# Fitting a nanobody to the strand edge and helix of LSm6

How does one binder satisfy both the polar backbone of an exposed strand and the greasy side chains beside it? That was the problem posed by this site on LSm6, the eukaryotic U6 snRNA-associated Sm-like protein. Nothing here was measured at the bench: structures and outcomes alike were computed.

The target: MAEQEAAPAAPIGSPSDFLKNTVGQLVSVRLNSGVDYRGILSCLDAYLNIAMEQTEEVVNGQVRNRYGDSFIRGNNVLYISKVTTS

The starting nanobody: EVQLVESGGGLVQPGRSLTLSCAASGFISNIAEVGWYRQAPGKQRELVAAILRIILLYADSVKGRFTISRDNAKNSIYLQMNSLRPEDTALYYCAITLAGGGGSYSGPGNMYWGQGTQVTVSS

The two are predicted to dock like this:
Amino acid sequence: MAEQEAAPAAPIGSPSDFLKNTVGQLVSVRLNSGVDYRGILSCLDAYLNIAMEQTEEVVNGQVRNRYGDSFIRGNNVLYISKVTTS
Amino acid sequence: EVQLVESGGGLVQPGRSLTLSCAASGFISNIAEVGWYRQAPGKQRELVAAILRIILLYADSVKGRFTISRDNAKNSIYLQMNSLRPEDTALYYCAITLAGGGGSYSGPGNMYWGQGTQVTVSS
């Protein structure tokens, strides 16, 4: 009998835990201005300021700018979502 | 002790809307984070929407369709669900995280859950 018994179900974390577990993944960040930035979440600080890599500015579904590494102040952020690849 | 009671679920047709409510009661001094989670049959519970201080979080599958809000005066949390799809069928839970009593978040005892309200989207 192979061994590894099924891992226990991952514990359901808080919203902060979810966000921390999203580091290194593709995210979409909506700003209060209505602009979307899409890129890889590289880190965040205690004020929820966000560092991203390979960042694209998306307006009306179209990429308008590409920035590489970017920094977004937390007070400008409306929401964050993890981008699901199909 | 903190209690959370969800309401507003039901059976609806695809494309329709529902508003879920979550009333928090008991000793509630400092709600730090609030969220809605859901668990579809055969799946693990997943985060749907949350308020994290000044930032909102949404699952990719619901962004643009669902809106989380809260009313601090009523200790209530809401989820407005528009353009519902059969894939949104699940047991929906609200949850809160309290700021620690001594100014710290220590351990998993700071997160509280409701019992859930069923949402079924079927034609």

Numbering ran sequentially along each chain, not by an antibody scheme. At the start, the binder's CDR2 paired backbone to backbone with target L78 and I80, and also leaned on the target helix spanning P15 to L19. Binder framework residues gathered around target I12. Each design was built on the current lead and compared with it.

## I54T

We begin in CDR2 with I54T, which was predicted to be advantageous and became the current lead. The isoleucine had rested against target N75, whereas threonine only grazed target G74, V77 and L78. Perhaps a smaller, more polar side chain suited this rim of the site, but the contacts alone did not explain the gain.

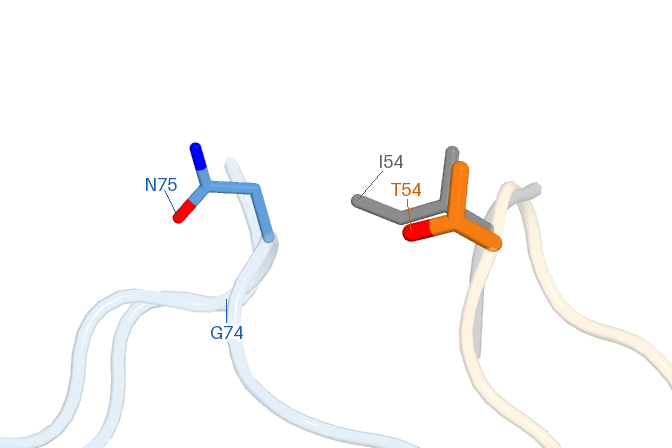
I54T beside target G74 and N75, with the old side chain gray, the new one orange and the target's residues blue. Throughout, dashed lines are the polar contacts of just the one model drawn; only those that persist from model to model count as bonds in the text.

## T97E

T97E, in CDR3, came out behind in the prediction and was dropped. Threonine had brushed target S14, and glutamate merely brushed S14 and P15, while binder M111 lost its contact with target G13. The change may have brought a charge near the interface without giving it a partner.

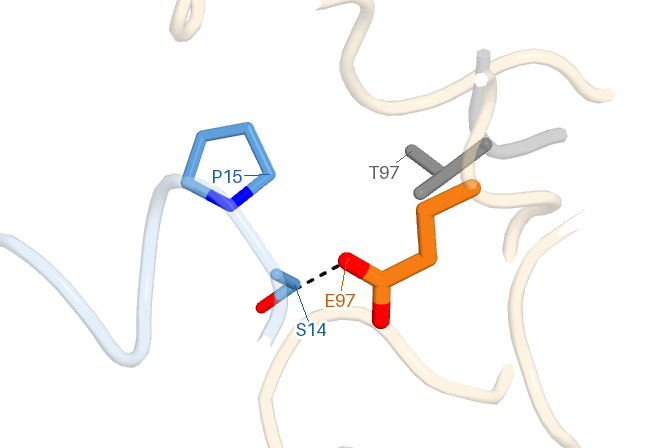
T97E near target S14 and P15.

## Y58F

With Y58F in CDR2, the nanobody was predicted to bind more tightly, and the change was carried forward. Both rings lay against target Y79, and both residues made a backbone hydrogen bond to target I80. Only a hydroxyl had gone, and the unchanged contacts offered no reason for the benefit.

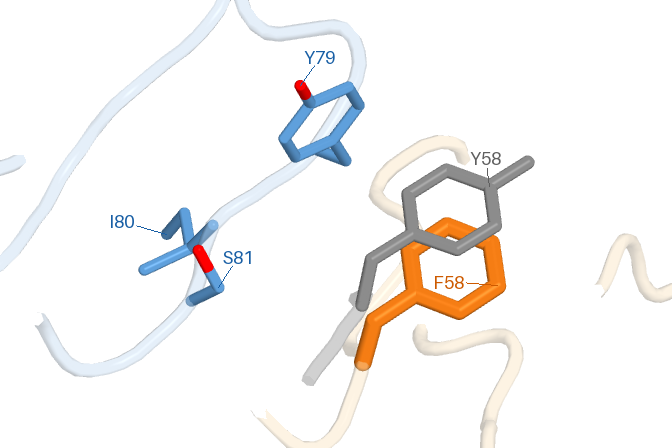
Y58F with target Y79, I80 and S81.

## L57M and F58W

Together, L57M and F58W were predicted to be damaging. Binder position 57 traded target P15 for F18 while keeping L19. The tryptophan still met target Y79, but its backbone bond to I80 was gone. Despite some new packing nearby, binder R53 and D60 also lost their hydrogen bonds to the target backbone. The larger ring may have disturbed the strand pairing, though either change could have been responsible.

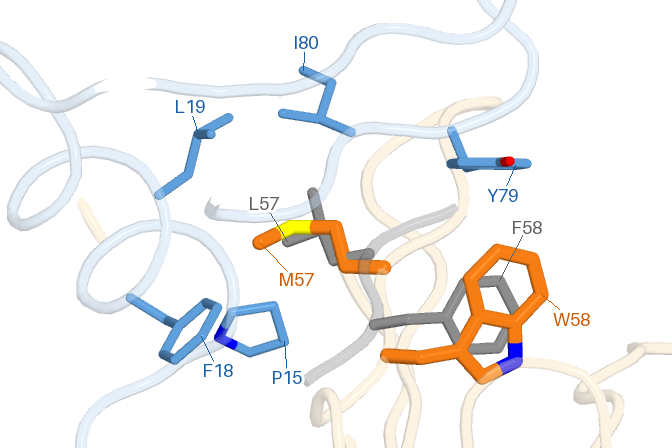
L57M and F58W among target P15, F18, L19, Y79 and I80.

## L52R and F58Y

The design with L52R and F58Y fell far behind in the prediction. It could not be placed reliably on the target, so there were no new contacts to read. Binder L52, in CDR2, had sat against target S16 and L48. Since tyrosine at 58 had docked well earlier, suspicion fell on the long, charged arginine, although it was never tried alone.

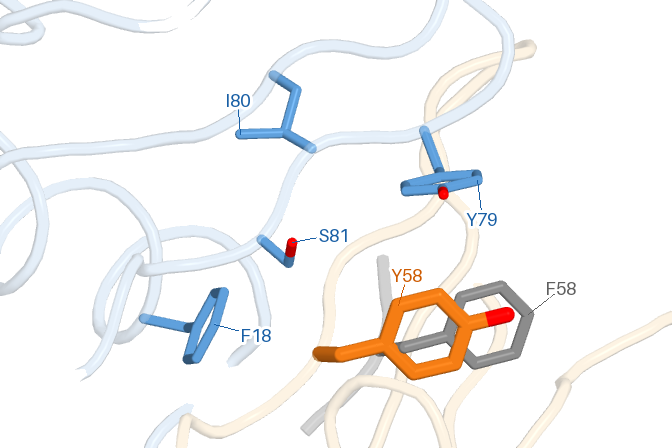
F58Y with target F18, Y79, I80 and S81.

## R53E and L56S

Next came R53E and L56S, a CDR2 design predicted to bind more weakly. Glutamate stayed against target L48 but could not donate arginine's hydrogen bond to the backbone of target A46. Serine preserved the backbone pairing and still touched target Y79, though serine has much less nonpolar surface to offer. Either difference could have mattered.

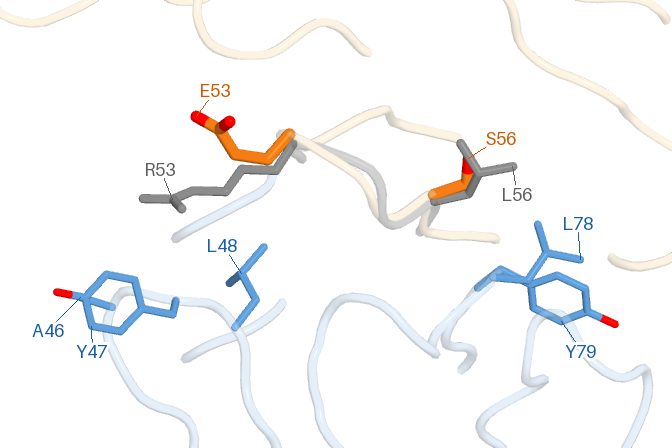
R53E and L56S alongside target A46, Y47, L48, L78 and Y79.

## L56K

L56K on its own was predicted to be damaging. The backbone bonds to target L78 and I80 survived, but leucine's packing against target Y79 did not. Taken with the serine design, this suggested that the side chain here contributed something beyond strand pairing, probably a nonpolar surface for that ring.

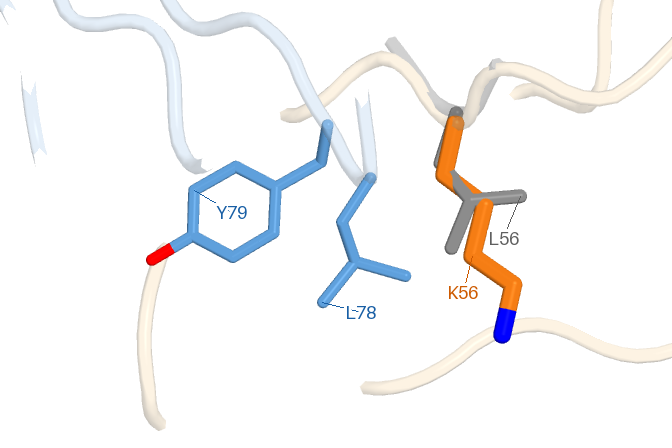
L56K next to target L78 and Y79.

## T54I

The reversal T54I came out behind in the prediction, so threonine stayed. Isoleucine regained its contact with target N75 in place of threonine's glancing ones. Notice that the comparison had now favored threonine in both directions: closer packing was not automatically better.

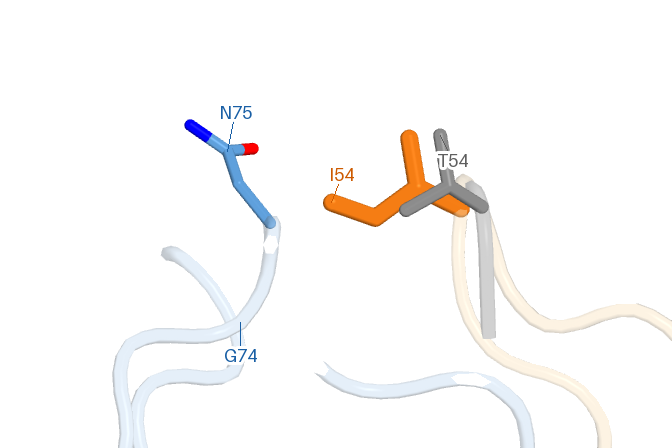
T54I beside target G74 and N75.

## E33D and G102P

Combining E33D in CDR1 with G102P in CDR3 was predicted to be very damaging. Glutamate had hydrogen-bonded to both the backbone and the side chain of target S16. Aspartate, one carbon shorter, kept only the contact with target P15, and binder D60 lost its bond to target T84. Insufficient reach was a plausible cause. Binder position 102 had no lasting contact either way, but proline could have constrained its loop.

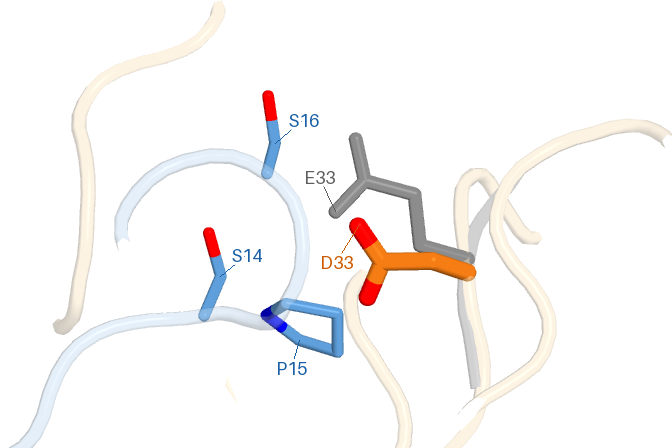
E33D facing target S14, P15 and S16.

## E33Q and L57I

The pair E33Q and L57I came out ahead in the prediction, and this design became the current lead. Glutamine, as long as glutamate but uncharged, kept the bonds to target S16. Isoleucine retained target P15 and L19 and added F18, so its branching perhaps fitted the helix better. This design alone could not divide the credit.

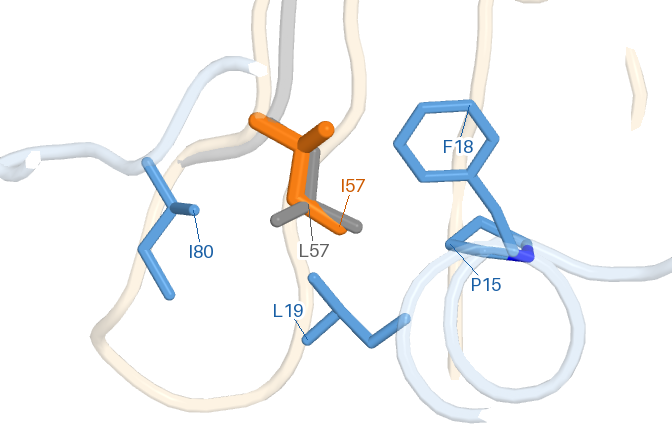
L57I among target P15, F18, L19 and I80.

## I57L and M111I

With I57L and M111I, the nanobody was predicted to bind much more weakly. Leucine gave up the contact with target F18, while isoleucine at 111, in CDR3, touched target G13 and S14 just as methionine had. Losing F18 may have contributed, but a cost from the branched residue at 111 could not be excluded.

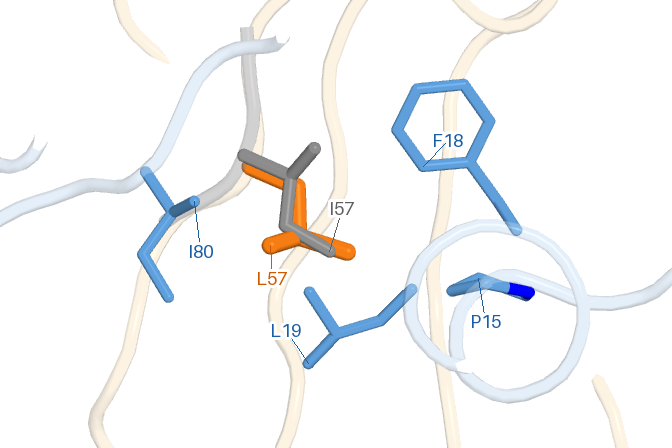
I57L with target P15, F18, L19 and I80.

## Q33E

Q33E was predicted to be tolerated, with no clear gain or loss, and the current lead kept glutamine. Both residues touched target P15 and made the same bonds to S16. Charge at this position therefore seemed unimportant, which pointed to L57I as the likely source of the earlier gain.

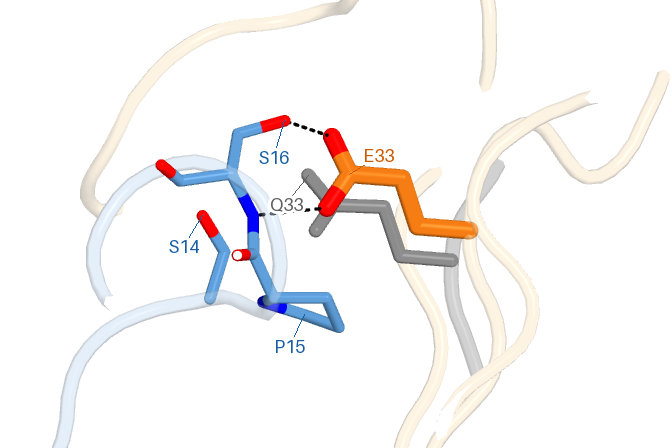
Q33E facing target S14, P15 and S16.

## L52M and P108I

L52M with P108I landed far behind in the prediction. Methionine added target P15 and L19 to leucine's contacts, yet binder R53 came away from target L48. In CDR3, proline had skimmed target P11, I12 and D17, whereas isoleucine found no consistent partner. Crowding at 52 and a loosened loop were both possible explanations.

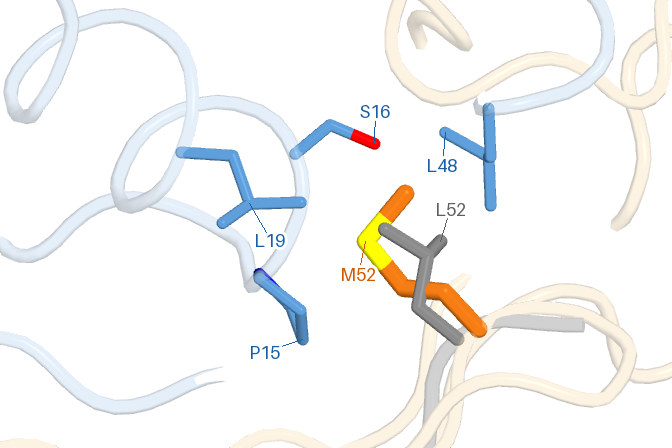
L52M among target P15, S16, L19 and L48.

## I55Y

The single CDR2 change I55Y was predicted to be strongly damaging. Isoleucine had nestled against target L48, V77 and I80. Tyrosine kept those, reached target L19 and G74, and even hydrogen-bonded to the backbone of L48. Those added contacts did not explain the loss; perhaps the ring was too bulky for this hydrophobic patch.

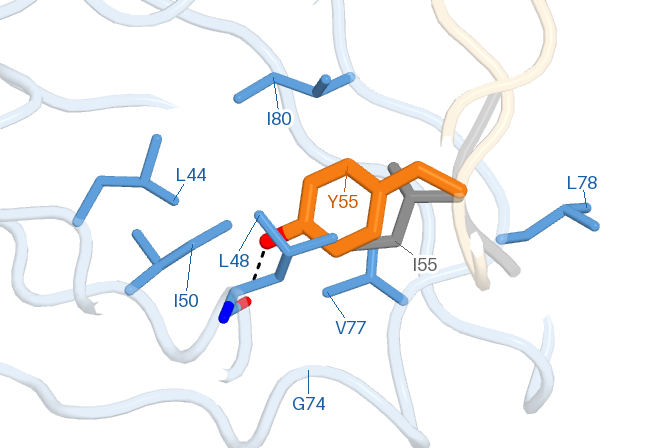
I55Y surrounded by target L44, L48, I50, G74, V77, L78 and I80.

## Q33D and I57L

A design carrying Q33D and I57L was predicted to bind far more weakly. Aspartate again missed the hydrogen bonds to target S16, and leucine again let go of target F18. Both losses lay on the same helix, though their separate costs remained unknown.

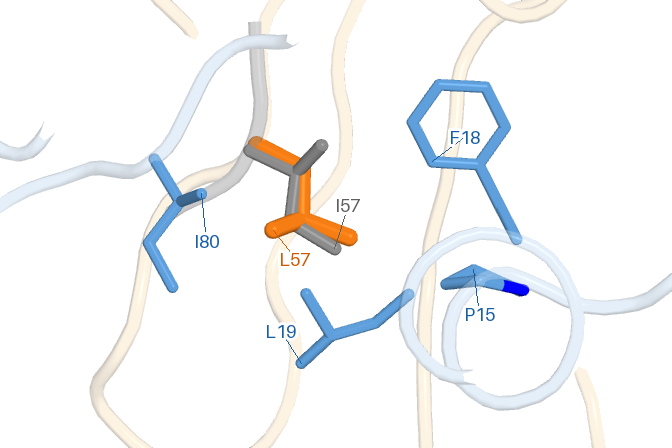
I57L beside target P15, F18, L19 and I80.

## F58Y

F58Y came out about level in the prediction, so phenylalanine stayed. The contact with target Y79 and the backbone bond to I80 persisted, and binder L56 picked up target L78. Phenylalanine's earlier advantage did not recur, so it may have depended on the surrounding sequence.

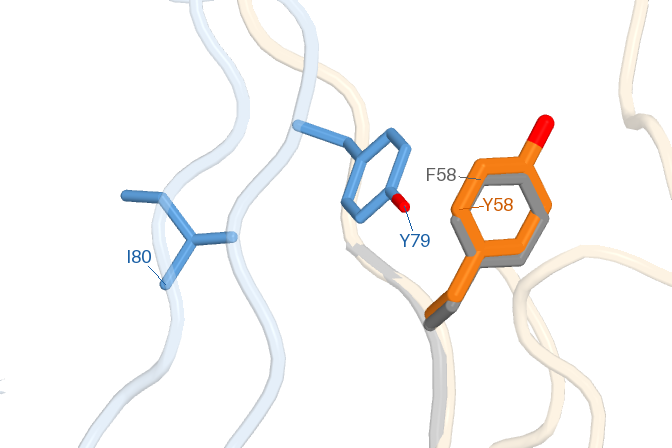
F58Y against target Y79 and I80.

## I54T, Y58F, E33Q and L57I together

The best design overall carried I54T, Y58F, E33Q and L57I. It came out far ahead of the start in the prediction, with a confidently modelled interface.

Its sequence: EVQLVESGGGLVQPGRSLTLSCAASGFISNIAQVGWYRQAPGKQRELVAAILRTILIFADSVKGRFTISRDNAKNSIYLQMNSLRPEDTALYYCAITLAGGGGSYSGPGNMYWGQGTQVTVSS

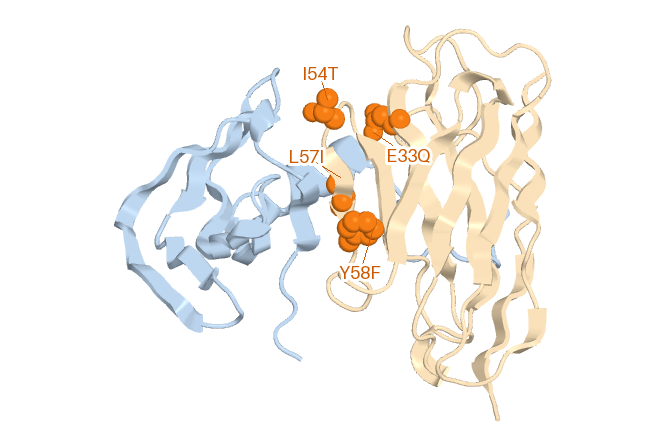
The whole final complex, with the target pale blue, the binder pale orange and the side chains that differ from the start as orange spheres.

So what did this target want? The predictions favored backbone pairing from binder positions 56 and 58 to target L78 and I80, with leucine at 56 and phenylalanine or tyrosine at 58 covering target Y79. Beside that strand they favored branched, nonpolar binder side chains: leucine at 52, isoleucine at 55, and isoleucine at 57 reaching target F18. Binder position 33 did best with glutamine or glutamate, long enough to bond to target S16, and position 54 preferred threonine to isoleucine. Binder R53 and the framework contacts around target I12 were retained, though never tested in isolation.

The predictions disfavored tyrosine at binder position 55, lysine at 56 and glutamate at 97. With less certainty, because the changes came in pairs, they also argued against aspartate at 33, longer residues at 52 and tryptophan at 58. Above all, they favored side chains of suitable reach and shape over those that simply touched more of the target.